# Side-chain chemistry at a minibinder interface with guanylate kinase 1

A binder for this site must reconcile two kinds of surface: methionine and aromatic side chains that invite nonpolar packing, and charged groups and exposed backbone that need polar partners once water is displaced. The target is the guanylate kinase-like domain of guanylate kinase 1 from Arabidopsis thaliana, and the design is an 80-residue minibinder.

Target sequence: EKPIVISGPSGVGKGTLISMLMKEFPSMFGFSVSHTTRSPRSMEMDGVHYHFADKKVMEKEIKDGKFLEFASVHGNLYGTSIESVEAVTDSGKRCILDIDVQGARSVRASSLDAIFIFVCPPSMKELEDRLRARGTETEEQIQKRLRNAEAEIKEGISSGIFGLILYNDNLEECYKKLKNLLG

Starting binder sequence: MPRFTRAEVAAALERLFARYRAGEVELSPEELRPGSPMRNLLIILYVGFVLDDDFDEEAFERIYDDEAERLLNEILERLR

Predicted starting complex, target first:
Amino acid sequence: EKPIVISGPSGVGKGTLISMLMKEFPSMFGFSVSHTTRSPRSMEMDGVHYHFADKKVMEKEIKDGKFLEFASVHGNLYGTSIESVEAVTDSGKRCILDIDVQGARSVRASSLDAIFIFVCPPSMKELEDRLRARGTETEEQIQKRLRNAEAEIKEGISSGIFGLILYNDNLEECYKKLKNLLG
Amino acid sequence: MPRFTRAEVAAALERLFARYRAGEVELSPEELRPGSPMRNLLIILYVGFVLDDDFDEEAFERIYDDEAERLLNEILERLR
């Protein structure tokens, strides 16, 4: 049916929710593989986790109108191609797009008729507690992530892009709500 | 045979992907096509548990079941 755009700040559990959907309903949902111009990391496979692209080639394809959304992050391009979405829908599955709020804005402005869901922590304090509990980052890194998350949450909630807001206080309850919304 | 832990799954995937990039292991086009069980597993494990995500071990148990273990073992036999 309609593609599903899911956005939410880092650390909110969005990836886990997507993985649970794909695991429980493997014949119904498929993941849209994004393009990036950065080099693959050790845990990434081309064509599976990202389409790893040459920057000049991707820039050309963007100019040719082949992308629903794209952004530059630290000198590297990221985006969702029309072809990547069509590959999922052509396989008979409902496409999941895991993109940031600005990407979601671009998709909403496009001709793609999608459901837009924003996954939000119950509070910034709760997100902060989750990030600190990991114990892997400096105070500067944590503050930067919290500032970025706060900005994305404000935009996600107030922008009118997302018709559906899910608060991930409890993973199982949030997942049940997600399933009901898609239902 | 005991199930792999989350850490063991991550280590296994890292070995697989390194060998795949080096051309030492093959995954067929059928295994990598959109919607195949193998490709879905690789995406699910990456999106849910390989990235720096702070969810609990109960979520891991929901995603990493006997079928996931079987498919991962199938891949790991190719690493010999």

All structures and outcomes described here are computed predictions, and none has been measured. Each variant applies edits to the current lead, the best binder so far, and these are carried forward only if the variant replaces it.

## The surface around target Ser19

The first variant changes glutamate 31 to aspartate, isoleucine 44 to valine and aspartate 53 to glycine. The predicted verdict is greatly reduced binding. Of the original residues, only binder Ile44 has steady contacts, lying against target Ser19, Met22 and Lys23. The variant cannot be placed reliably on the target, so its contacts offer no explanation.

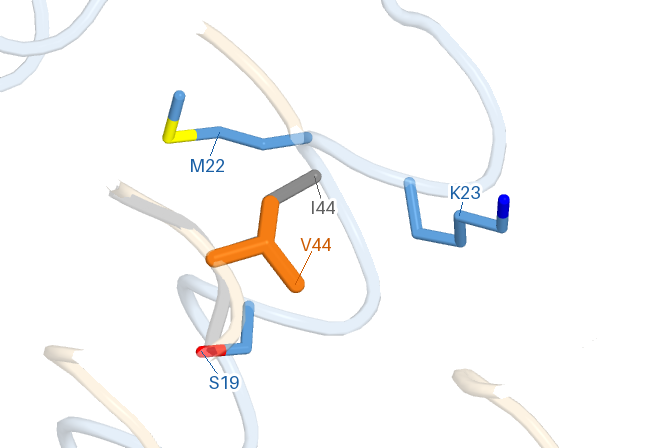
Isoleucine 44 to valine, with the old side chain in gray, the new in orange, and target Ser19, Met22 and Lys23 in blue. Dashes in these pictures mark polar contacts in a single prediction; the text goes by what most predictions agree on, which may be fewer bonds.

Modelled with the target, a variant combining glutamate 14 to glutamine, valine 25 to glutamate and isoleucine 44 to valine probably binds less favorably than the current lead. Binder Gln14 loses target Ser42, and the shorter Val44 no longer reaches target Lys23, while position 25 stays free of steady contacts. Lost packing may outweigh the hydrogen bonds gained elsewhere.

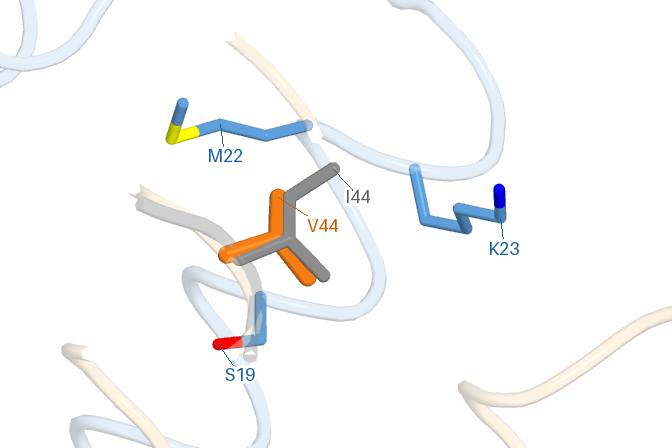
Isoleucine 44 to valine beside target Ser19, Met22 and Lys23.

With phenylalanine 55 to serine and arginine 62 to lysine, the binder is expected to track the current lead closely. Binder Lys62 keeps the salt bridge to target Glu172 and adds packing against target Met20, suggesting that either cation serves. Binder residue 55 only grazes target Thr16 in both forms. The starting design is retained.

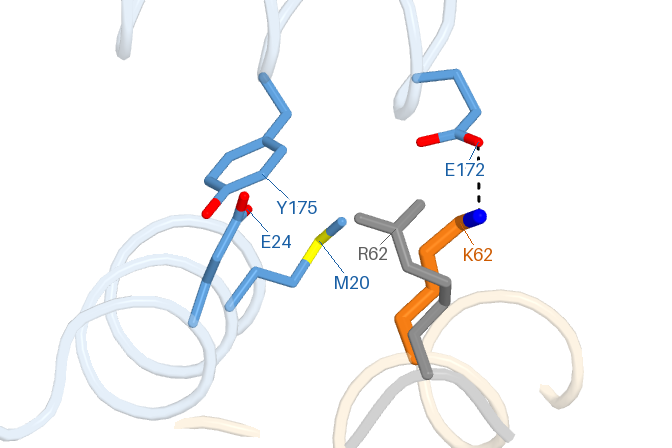
Arginine 62 to lysine near target Met20 and Glu172.

For isoleucine 63 to valine with leucine 72 to methionine, the computed verdict is improved binding. Binder Val63 keeps target Ser19 but gives up target Met20, and position 72 has no lasting contact before or after. The contacts do not explain the gain. Both edits enter the current lead.

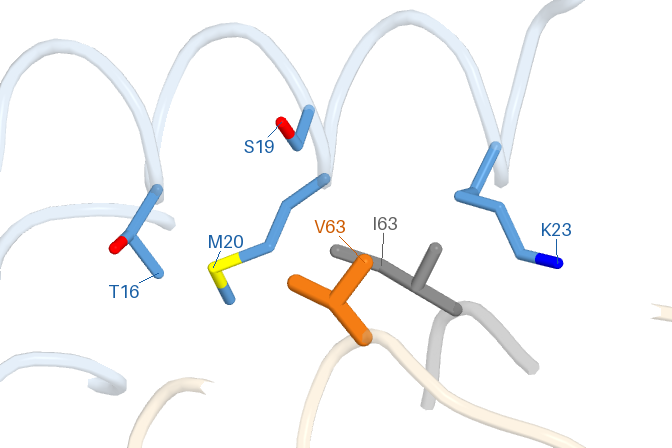
Isoleucine 63 to valine near target Ser19, Met20 and Lys23.

## The binder's second helix and acidic loop

In the modelled complex, the variant with aspartate 53 to glycine and glutamate 61 to alanine binds less favorably than the current lead. Binder Asp53 forms a salt bridge with target Arg145 and a backbone hydrogen bond to target Arg134, and here glycine keeps neither. That loss may contribute, although an indirect effect of Ala61, which has no steady partner, remains possible.

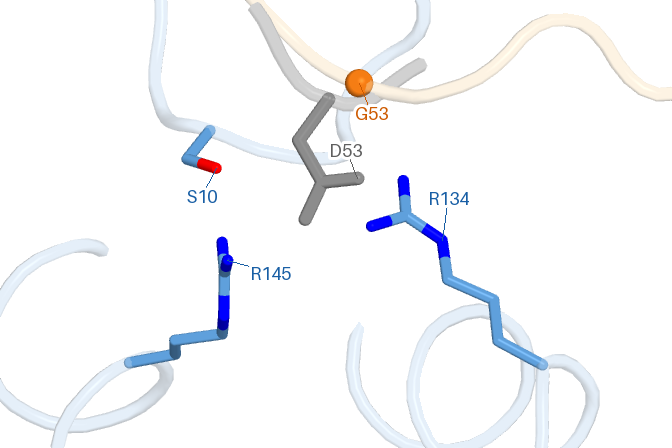
Aspartate 53 to glycine beside target Arg134 and Arg145.

When leucine 42 to phenylalanine accompanies aspartate 53 to glycine, the binder is predicted to underperform the current lead. Binder Phe42 preserves the backbone hydrogen bond to target His49 and adds contact with target Met45. Position 53 again loses both polar links, and the added packing apparently does not compensate.

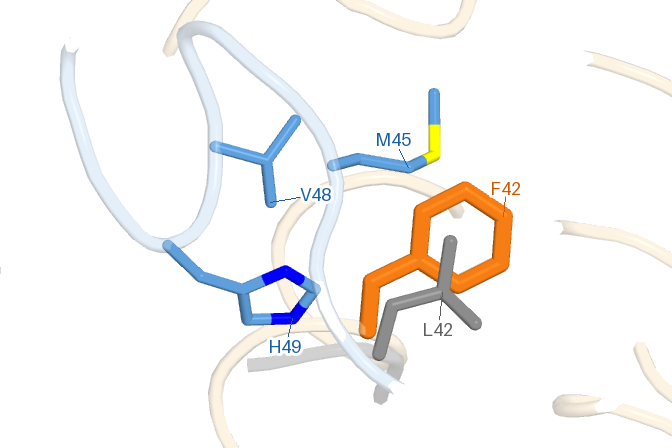
Leucine 42 to phenylalanine near target Met45, Val48 and His49.

The predicted verdict on valine 50 to leucine with aspartate 53 to tryptophan is sharply reduced binding. Binder Leu50 still meets target Met43, while Trp53 trades polar bonds for packing against target Leu131, Arg134, Glu137 and Arg145. Binder Leu13, Phe17 and Leu32 each lose a contact, suggesting that the added bulk shifts how the binder sits.

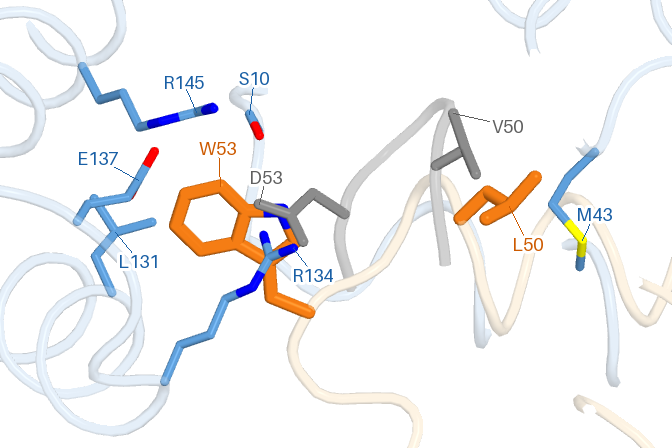
Aspartate 53 to tryptophan and valine 50 to leucine, with target Met43, Leu131, Arg134 and Arg145.

In the computed complex, a variant with isoleucine 44 to asparagine, leucine 51 to phenylalanine and aspartate 56 to tyrosine binds far less favorably than the current lead. Binder Phe51 reaches target Met43, and Tyr56 spreads across target Val12, Gly13, Thr16, Arg130 and Leu171. However, Asn44 gives up packing against target Ser19 and Lys23, and binder Leu13, Phe17 and Leu32 again lose contacts. The new rings may engage at the expense of the existing fit.

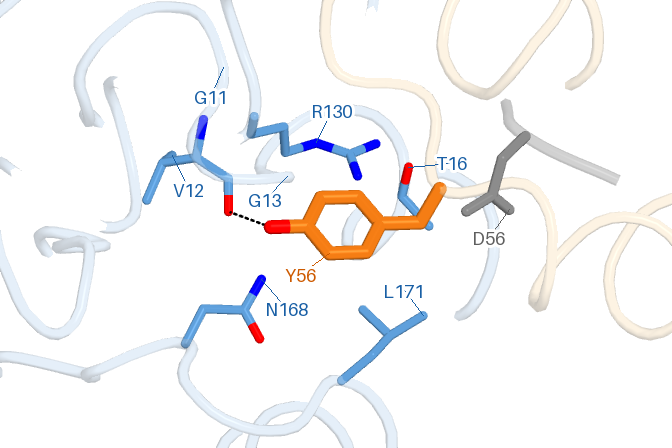
Aspartate 56 to tyrosine near target Val12, Thr16 and Arg130, with the old binder superposed on the new pose.

With valine 47 to isoleucine, leucine 51 to lysine and alanine 68 to serine, the binder is expected to outbind the current lead. Binder Leu51 scarcely reaches the target, whereas Lys51 lies along target Phe31 and forms a salt bridge and a hydrogen bond with target Asp98. Lysine plausibly suits this spot because it has a nonpolar stem and a charged tip. Binder Ser68 adds a hydrogen bond to target Lys23, and Ile47 keeps valine's partners. The contributions cannot be separated, and all three edits are carried forward.

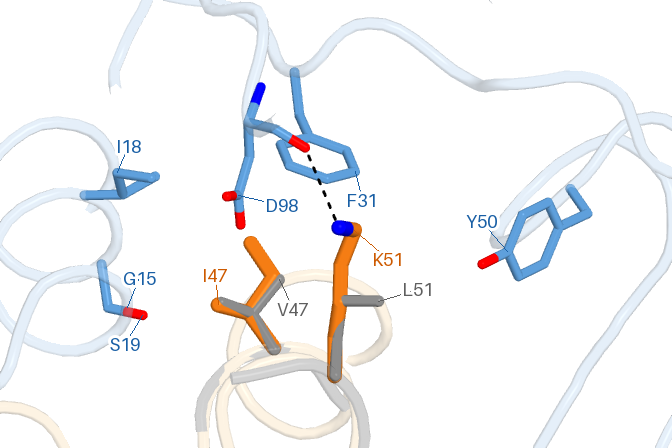
Valine 47 to isoleucine and leucine 51 to lysine, with target Gly15, Phe31 and Asp98.

For aspartate 53 to glycine, serine 68 to alanine and leucine 71 to arginine, the computed verdict is reduced binding. Binder Gly53 keeps its backbone hydrogen bond but cannot form aspartate's salt bridges to target Arg134 and Arg145. Ala68 lacks the hydroxyl that bonds to target Lys23, and binder Arg71 finds no regular partner. The combined polar losses may be responsible.

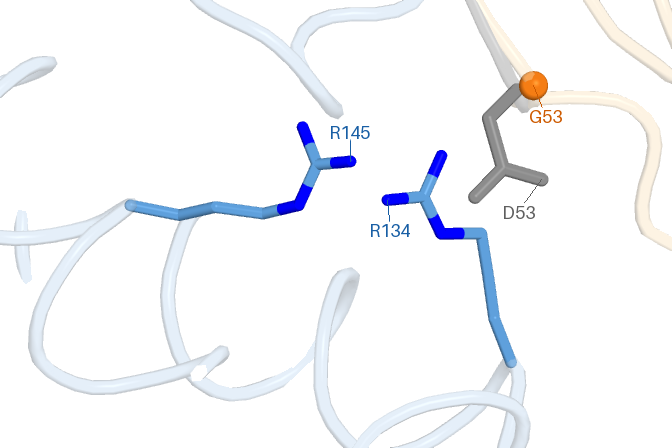
Aspartate 53 to glycine with target Arg134 and Arg145.

## Helix packing around target Met45 and Met22

The variant with phenylalanine 17 to tyrosine and serine 68 to glutamine is modelled to bind about as favorably as the current lead. Binder Tyr17 gains a hydrogen bond to the backbone of target Glu44 but leaves target His49, while Gln68 loses the bond to target Lys23. Gains and losses may cancel, and neither edit is kept.

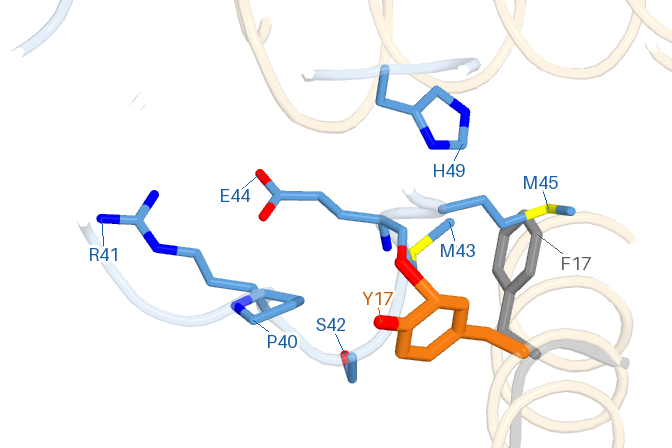
Phenylalanine 17 to tyrosine among target Met43, Glu44 and Met45.

When phenylalanine 17 to tyrosine comes with isoleucine 44 to valine and serine 68 to phenylalanine, the binder is predicted to fall behind the current lead. Binder Tyr17 now hydrogen-bonds to target His49. Both Val44 and Phe68 lose their predecessors' hold on target Lys23, a plausible source of the decline.

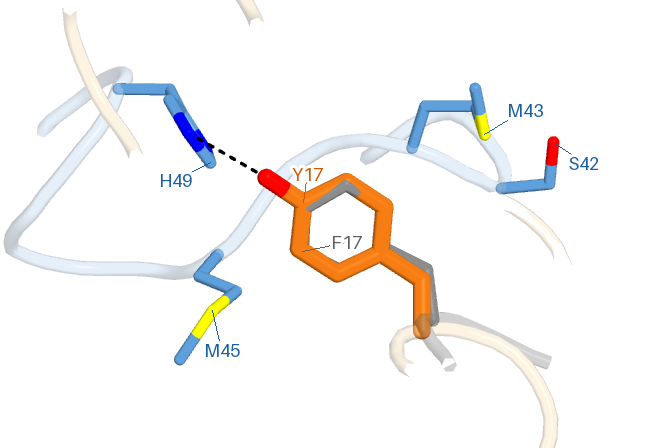
Phenylalanine 17 to tyrosine beside target Met43, Met45 and His49.

The predicted verdict on leucine 42 to phenylalanine, isoleucine 44 to valine and isoleucine 47 to asparagine is reduced binding. Binder Phe42 again reaches target Met45, but Val44 loses target Met22, and Asn47 exchanges packing against target Phe31 for a hydrogen bond to target Ser19. An amide is costly to desolvate and may be a poor substitute for hydrocarbon beside that ring.

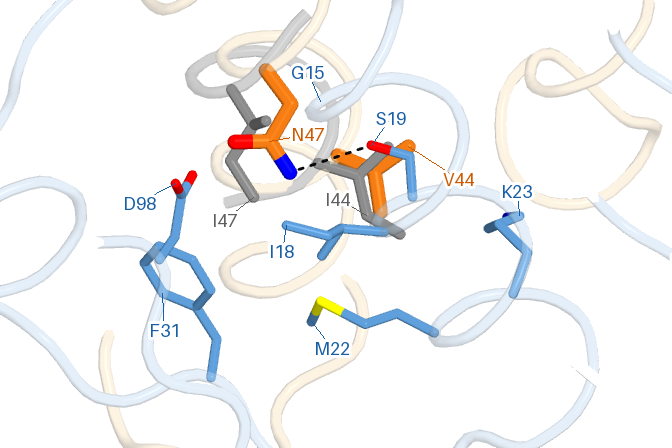
Isoleucine 47 to asparagine and isoleucine 44 to valine, with target Ser19, Met22 and Phe31.

## The loop facing target Arg134 and Thr16

In the computed complex, the variant with asparagine 40 to aspartate and aspartate 53 to glycine binds about as favorably as the current lead. Binder Asp40 turns a marginal contact with target Lys93 into a salt bridge, perhaps offsetting those lost at binder positions 51, 53 and 67. The current lead stays unchanged.

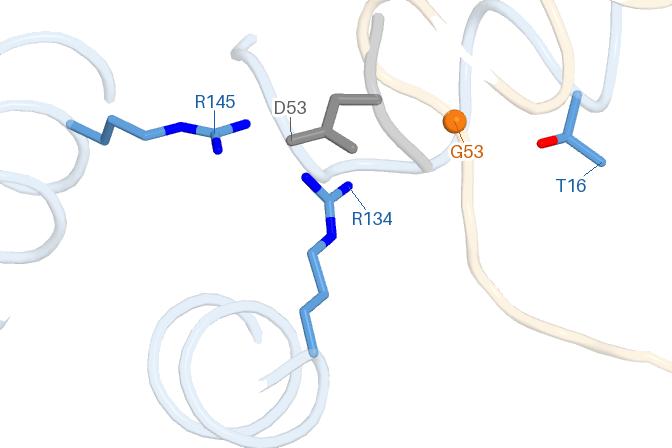
Aspartate 53 to glycine near target Thr16, Arg134 and Arg145.

With aspartate 52 to lysine, aspartate 53 to tryptophan and phenylalanine 55 to glutamine, the binder is expected to underperform the current lead. The charge reversal at 52 replaces a salt bridge to target Lys14 with likely repulsion. Binder Lys52 pairs with target Asp98, but binder Lys51 loses that pairing. Trp53 substitutes packing for salt bridges, and Gln55 leaves target Thr16 for a backbone bond to target Arg134. Poorer charge matching is a reasonable inference.

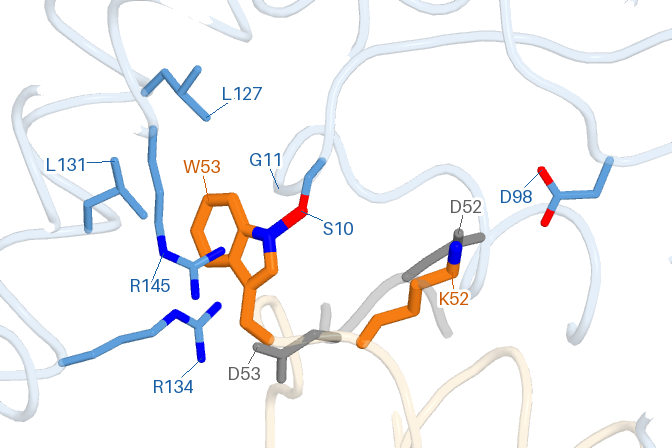
Aspartate 53 to tryptophan and aspartate 52 to lysine, with target Asp98, Arg134 and Arg145.

For methionine 1 to glutamine, tyrosine 20 to isoleucine and aspartate 53 to proline, the modelled verdict is reduced binding. Binder Ile20 loses the ring's contact with target Met45, and Pro53 rests against target Gly11 and Arg134 without salt bridges. Position 1 remains uninvolved, while binder Leu13 and Glu14 leave target Met43. Poorer coverage of the target's methionines may contribute.

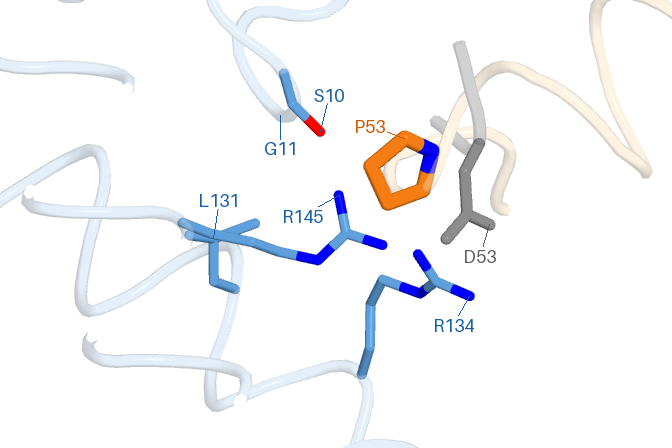
Aspartate 53 to proline near target Gly11, Arg134 and Arg145.

The variant with leucine 45 to phenylalanine, aspartate 53 to glycine and phenylalanine 55 to methionine is predicted to bind more favorably than the current lead. Binder Met55 replaces ring packing against target Thr16 with a backbone hydrogen bond. Gly53 keeps its backbone bond to target Arg134 but no salt bridges, and position 45 has no steady contact in either form. The loop may settle more easily, but the contacts do not clearly explain the gain, and no edit is isolated. All three are kept.

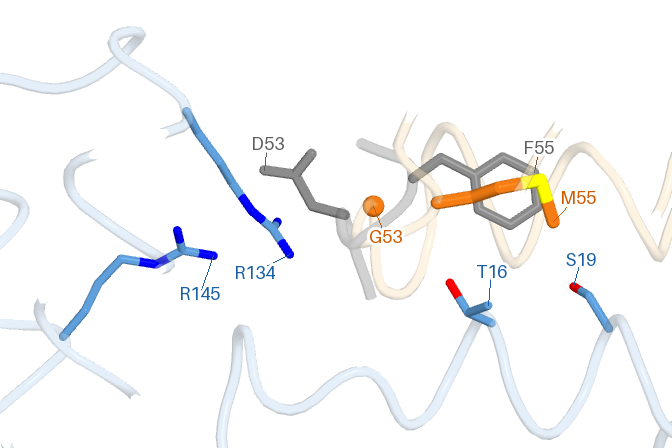
Aspartate 53 to glycine and phenylalanine 55 to methionine, with target Thr16, Arg134 and Arg145.

## The interface as a whole

This last variant is the best overall and is predicted to bind far better than the starting design. It carries the new residues Phe45, Ile47, Lys51, Gly53, Met55, Val63, Ser68 and Met72.

Final binder sequence: MPRFTRAEVAAALERLFARYRAGEVELSPEELRPGSPMRNLLIIFYIGFVKDGDMDEEAFERVYDDESERLMNEILERLR

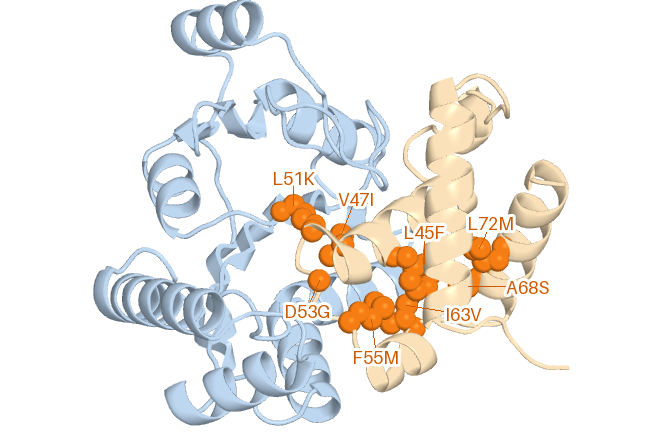
The final complex, with the target in pale blue, the binder in pale orange and side chains that differ from the start as orange spheres.

The predictions favor nonpolar coverage of two target patches. Binder Leu13, Phe17, Tyr20, Leu27, Leu32, Tyr46 and Val50 surround target Met43 and Met45, while isoleucines at binder positions 43, 44 and 47 cover target Met22 and Phe31.

Around these patches, the favored design matches charges: binder Lys51 with target Asp98, Asp52 with target Lys14, a cation at 62 with target Glu172, and Asp65 and Glu67 with target Lys23, which also meets the small hydroxyl side chain of binder Ser68. Binder Asp54 hydrogen-bonds to the target backbone from Gly13 to Thr16. Position 53 depends on context, since glycine appears in the best design but also in several predicted to bind less well.

The predictions argue against shortening binder Ile44, placing asparagine at 44 or 47, removing the ring at 20, reversing the charge at 52, or adding large aromatics at 51, 53 or 56. Each of these is seen only alongside other edits, but together they suggest that new contacts seldom repay the loss of established packing and charge pairs.